Interviewer: Which surface does this minibinder cover on its target, the Ubiquitin Mut7-C domain-containing protein from Eubacterium?

The target sequence is: MNKEDDMHVSIYPRGSLEKYFGFEKETALEVPEDLTVEALFKVIGFEWESCTSFGFAAVNGKRVCINSPLKAGDVVKIYPRISGG

The starting binder, 75 residues long, is: DPPRIPLKKIVIEDKETGIYLEIDMFIEGGKYVALVFLAAYNQDDKFEPYDRAYVPFDTEKDMLAYVKMVLNNYA

The predicted pose of the binder on its target:
């Protein structure tokens, strides 16, 4: 079966970031193959560069940069910056 | 310079999430302080410090409420 279907990834905003997504904590998405974290954010409408609460992304328990590629079954967790009280 | 008076330290390291969270609580300068340190392992399995916050409070109650919020964010 050649690459005709989208792949599944999950996005999982943590803590104070939950309010920016308008969906449940962990949401499965069908996305094009070879998508990057940055491209995923664009697909879901997350304006990460202007979001002051955004800290970092992690994929499968490892911190990644925004241009990191995604694979089928990846779980993208999004963590906030530490709040100053 | 009055010394830092230690109160409590919480360390959470979750291998599944790759997050290291350390919350050091102490009294310094007449304030209750939470010193929060957040790190994560990157794709090369290197430990990467990410963020740190020194947050003073007038009361222990306010400090502990803040610590609860931090735990909700990362743990």
């Amino acid at each position: 079966m050649n690459k005709e279907d989208d792949m599944h990834v999950s996005i999982y905003p943590r803590g104070s970031l939950e309010k920016y997504f308008g969906f449940e904590k962990e949401t499965a998405l069908e996305v094009p193959e070879d998508l990057t974290v940055e491209a995923l954010f664009k697909v879901i409408g997350f304006e990460w560069e202007s979001c002051t609460s955004f800290g970092f992304a992690a994929v499968n328990g490892k911190r990644v940069c925004i241009n990191s590629p995604l694979k089928a079954g990846d779980v993208v967790k999004i963590y906030p910056r530490i709040s100053g009280g | 310079d009055p010394p830092r008076i230690p109160l409590k330290k919480i360390v959470i390291e979750d291998k599944e999430t790759g997050i290291y969270l350390e919350i050091d609580m102490f009294i310094e300068g007449g304030k209750y302080v939470a010193l929060v340190f957040l790190a994560a392992y990157n794709q090369d399995d290197k430990f990467e410090p990410y963020d740190r916050a020194y947050v003073p409070f007038d009361t222990e109650k306010d400090m502990l409420a803040y610590v609860k919020m931090v735990l909700n964010n990362y743990a």

Designer: It covers a patch of strands bearing the target's aromatic F56 and Y79, the loop from N60 to V64, and the tail around I82. The binder lays its own strands across this surface, while its helix meets the tail and the region near target R14. Every structure and outcome here is computed rather than measured, with effects on binding inferred from models of the complex.

Interviewer: What does D45N do in the binder's fourth strand?

Designer: Predicted binding stays about the same. The aspartate forms a salt bridge with target K62, and the neutral asparagine hydrogen-bonds to that lysine, which may be an adequate substitute. A backbone hydrogen bond from binder A75 to target R14 also disappears. The starting design remains the current lead.

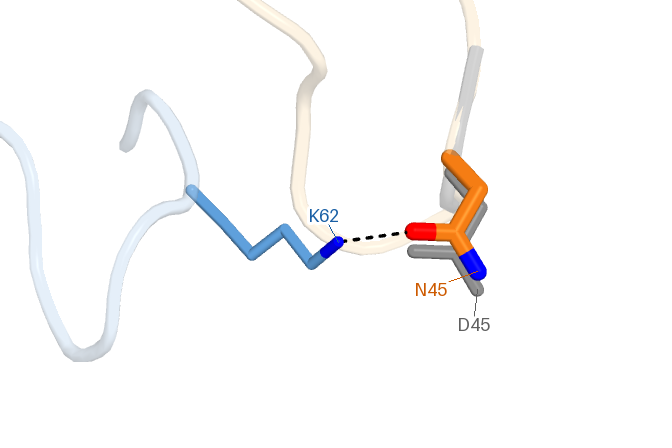
D45N beside target K62, with the old side chain gray, the new one orange and target residues blue. Here and below, any dashes link polar atoms that lie close in one sampled model; the text goes by what most predictions agree on, which may be fewer bonds.

Interviewer: And Q43E, in the loop before that strand?

Designer: This mutant comes out level with the lead. Glutamate keeps the glutamine's contact with target V64 and adds a hydrogen bond to target S68, while binder A40 loses touch with target F56. Those shifts may offset each other, and Q43 stays.

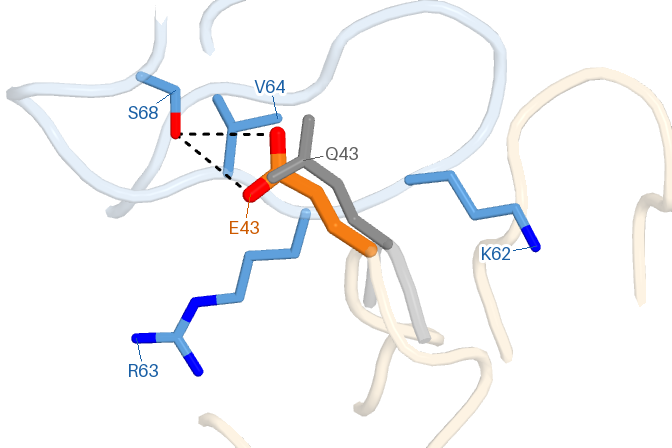
Q43E with target K62, R63, V64 and S68.

Interviewer: How does D51W fare, back in the fourth strand?

Designer: It brings a predicted loss and is dropped. D51 rests against target I82 and hydrogen-bonds to its backbone. The tryptophan cannot be placed reliably, so its contacts are unknown, but giving up that bond for a bulky ring is a plausible cause.

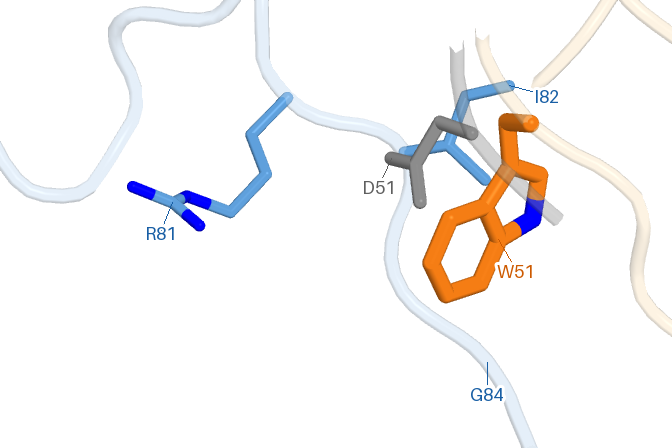
D51W with target R81, I82 and G84.

Interviewer: What about I19L in the second strand?

Designer: There is no appreciable predicted difference. Both isomers lie against target F56 and Y79, suggesting that this aromatic patch accepts either hydrophobic shape. Binder A40 loses its contact with target F56, and binder A75 its bond to target R14, without evident cost. The lead keeps I19.

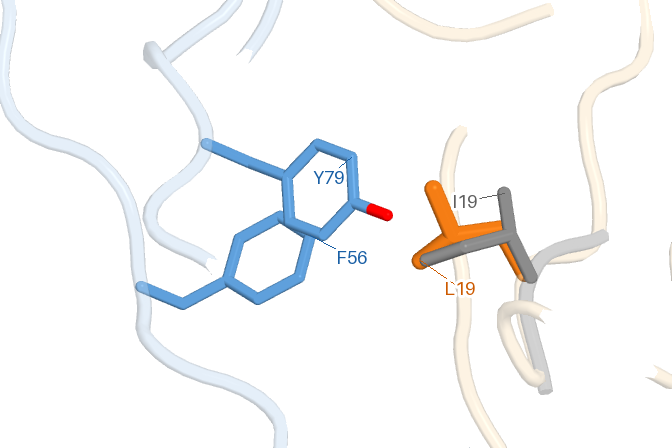
I19L with target F56 and Y79.

Interviewer: What happens with Y50F in the fourth strand?

Designer: That gives a predicted gain and becomes the current lead. Tyrosine contacts target G55, F56 and R63 and hydrogen-bonds to the G55 backbone. Phenylalanine, lacking the hydroxyl, retains F56 and R63 but loses that bond, and binder A75 again lets go of target R14. A hydroxyl must shed water to enter an interface, so perhaps this one's hydrogen bond does not repay the cost.

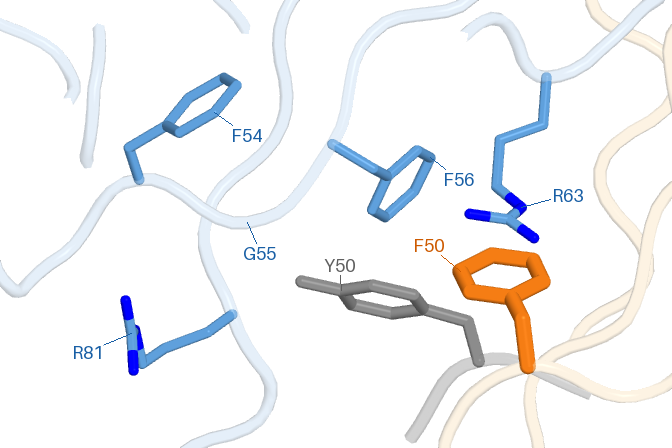
Y50F with target F54, G55, F56, R63 and R81.

Interviewer: With F50 in place, what does A40V do in the third strand?

Designer: Predicted binding improves, so V40 is carried forward too. In the F50 design, alanine only grazes target R63, whereas valine sits against both R63 and target F56. Its extra methyl groups probably fill spare room, and its branched shape suits a strand. Nearby, binder Y41 and Q43 gain contact with target K62, and Q43 trades target V64 and S68 for a hydrogen bond to the R63 backbone, which could also contribute.

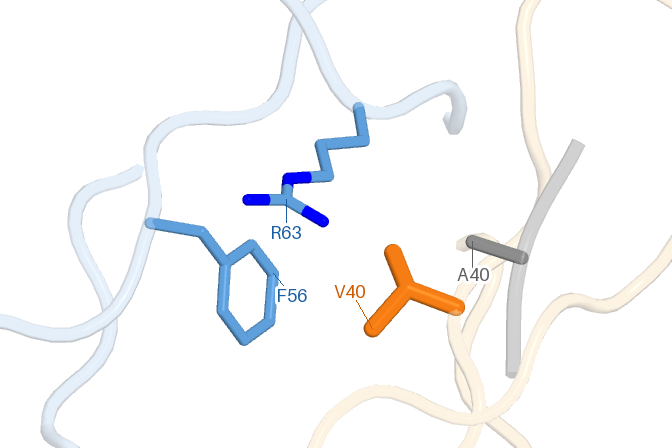
A40V with target F56 and R63.

Interviewer: And Y41M, right next door?

Designer: The result is a predicted gain, and the current lead now carries F50, V40 and M41. The contacts do not explain it. Both residues lean on target K62, and both make a backbone-to-backbone hydrogen bond with target R63, which needs no particular side chain.

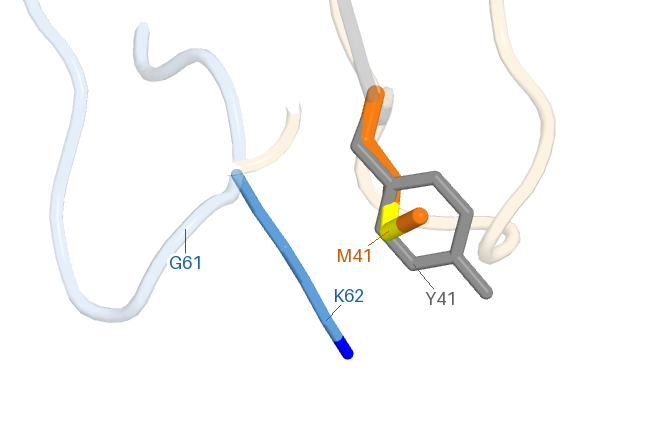
Y41M with target G61 and K62.

Interviewer: How does the loop change T17S compare with that lead?

Designer: The prediction is essentially unchanged, so T17 stays. Threonine and serine both just brush target G61, K77 and Y79, and the missing methyl group apparently has little to do there.

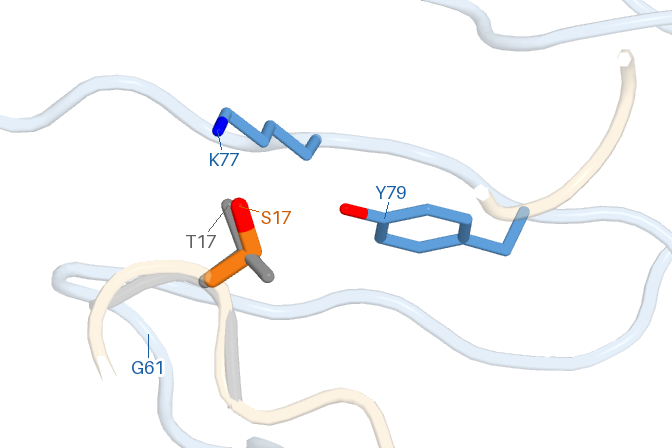
T17S with target G61, K77 and Y79.

Interviewer: What about T17D at the same position?

Designer: It also ties with the lead and is not kept. Aspartate turns the threonine's glancing contacts into a salt bridge with target K77. Charged groups at the edge of an interface are already well solvated, which may be why pairing them brings no predicted gain.

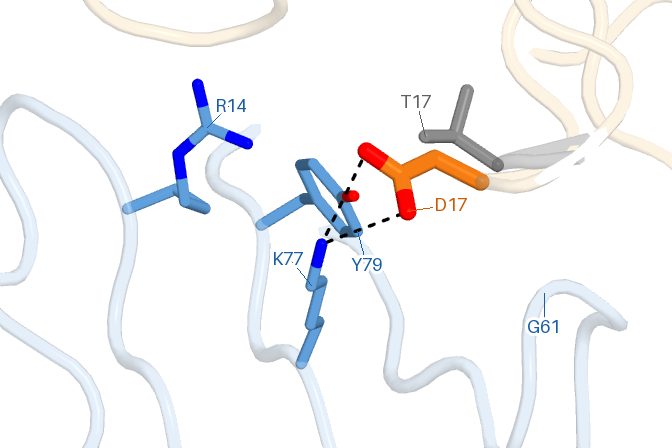
T17D with target R14, G61, K77 and Y79.

Interviewer: And E16H, one step back along the loop?

Designer: Neither a gain nor a loss is predicted. Glutamate skims target N60 and G61, and histidine skims only G61. The position seems too peripheral for this swap to matter, and the lead retains E16.

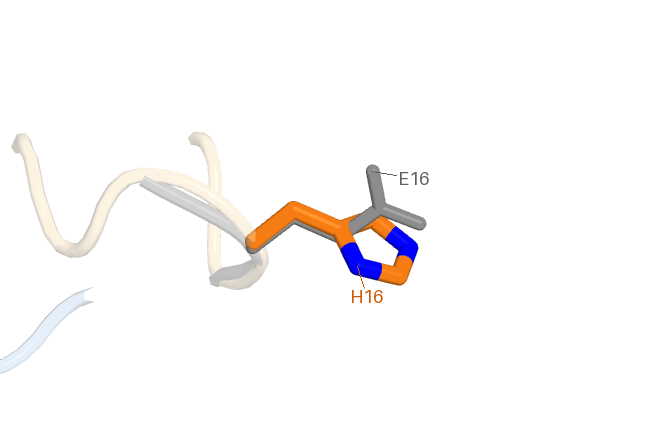
E16H, with no target residue close enough to be drawn.

Interviewer: What does G18Q do in the second strand?

Designer: It causes a large predicted loss, so G18 stays. Either residue makes only faint contact with target G61, leaving the result unexplained by contacts. Glycine can adopt backbone angles and fit spaces that other residues cannot, so glutamine might strain the binder where loop becomes strand.

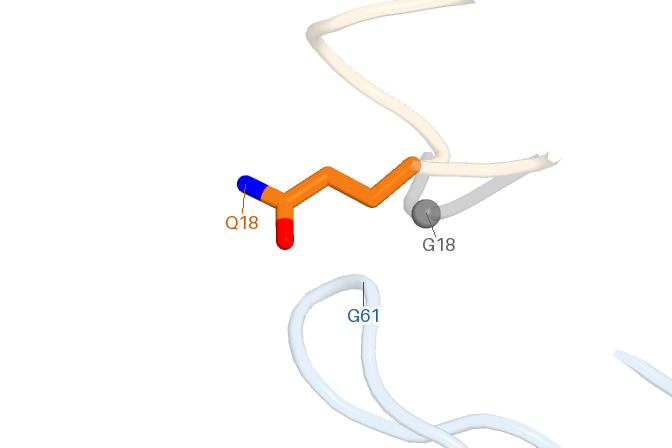
G18Q with target G61.

Interviewer: Moving to the binder's helix, how does N73V do?

Designer: Predicted binding holds steady. Asparagine touches target P80 and hydrogen-bonds to the backbone of target S16. Valine contacts target G15 and P80, and its backbone bonds to target R14, as does that of binder N72. Binder F50 also reaches target R81, while binder V40 parts from target R63. This looks like an even trade, and N73 remains.

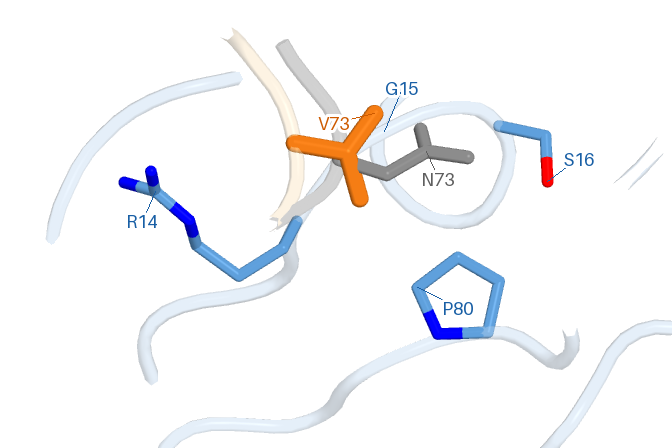
N73V with target R14, G15, S16 and P80.

Interviewer: What comes of M41Q in the third strand?

Designer: This mutant is predicted to match the current lead, which keeps M41. Glutamine gives up the methionine's contact with target K62 but hydrogen-bonds to the backbone of target G61. The backbone pairing with target R63 persists. Since both residues fare alike and methionine outdoes tyrosine, a flexible, unbranched side chain may suit this spot better than a ring.

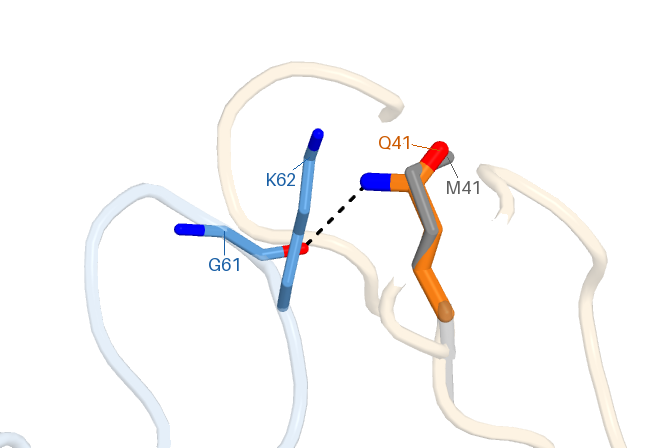
M41Q with target G61 and K62.

Interviewer: And A53E in the fourth strand?

Designer: It makes little predicted difference and is left out. Glutamate preserves the alanine's contact with target I82 and extends to S83, while binder M69 meets target G85. In exchange, binder V55 loses target G84, and binder Y66 loses both its packing and its hydrogen bond with S83. The target's tail seems to adjust with no net benefit.

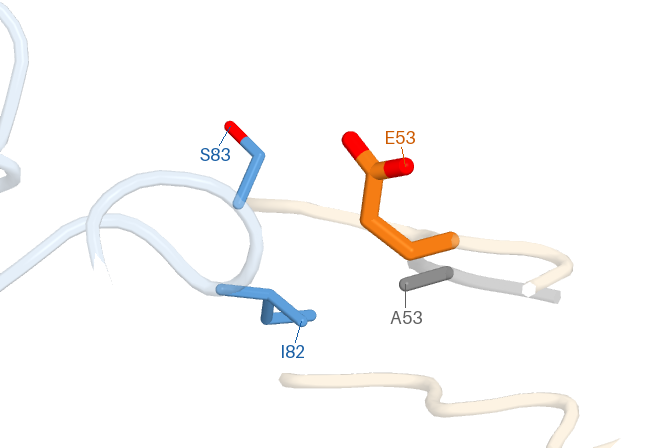
A53E with target I82 and S83.

Interviewer: How about Q43H, in the loop after the third strand?

Designer: The predicted effect is neutral, so Q43 stays. Histidine keeps the hydrogen bond to the backbone of target R63 but lacks the glutamine's packing against target K62, suggesting that this packing adds little.

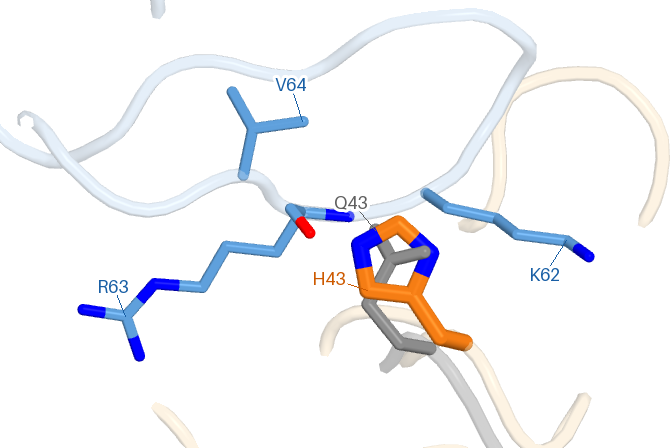
Q43H with target K62, R63 and V64.

Interviewer: What does Q43E do now that the lead carries F50, V40 and M41?

Designer: Once again it is about even and is not adopted. This time glutamate only grazes target K62, and the glutamine's bond to the backbone of target R63 is gone. That bond therefore seems dispensable too.

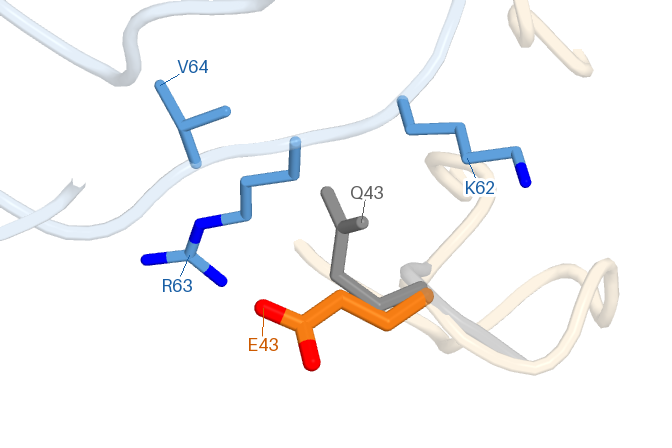
Q43E in the updated binder, with target K62, R63 and V64.

Interviewer: Which design is best overall?

Designer: The one combining Y50F, A40V and Y41M. It shows a large predicted gain over the start, and its interface is modelled with confidence.

Its sequence is: DPPRIPLKKIVIEDKETGIYLEIDMFIEGGKYVALVFLAVMNQDDKFEPFDRAYVPFDTEKDMLAYVKMVLNNYA

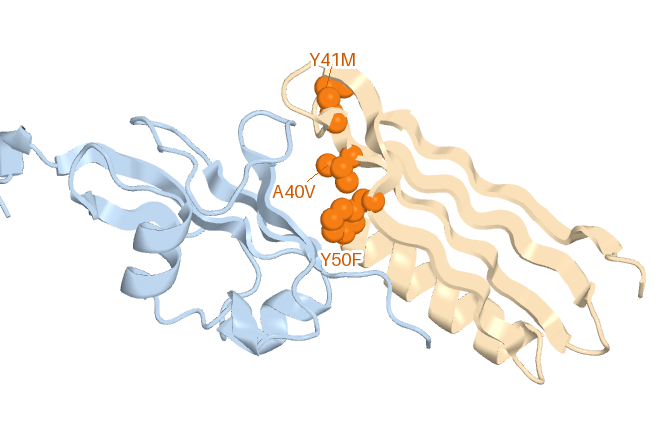
The whole final complex, with the target pale blue, the binder pale orange and side chains that differ from the start as orange spheres.

Interviewer: So what does this target want from a binder?

Designer: The predictions favor hydrophobic cover for its aromatic patch: valine at binder position 40 and phenylalanine at 50 against target F56 and R63, with isoleucine or leucine at 19 against target F56 and Y79. At binder position 41, whose backbone pairs with target R63, they favor methionine or glutamine.

Target I82 is surrounded by binder V36, L38, D51, A53 and Y74, while binder D51, Y66 and Y74 hydrogen-bond to the tail's backbone. Of these, only positions 51 and 53 are varied, so the case for the others rests on modelled contacts alone.

The predictions argue for keeping binder G18 and D51, and against glutamine and tryptophan in their respective places. The polar swaps at binder positions 16, 17, 43 and 45 are tolerated but bring no predicted gain, even when they add a salt bridge or hydrogen bond.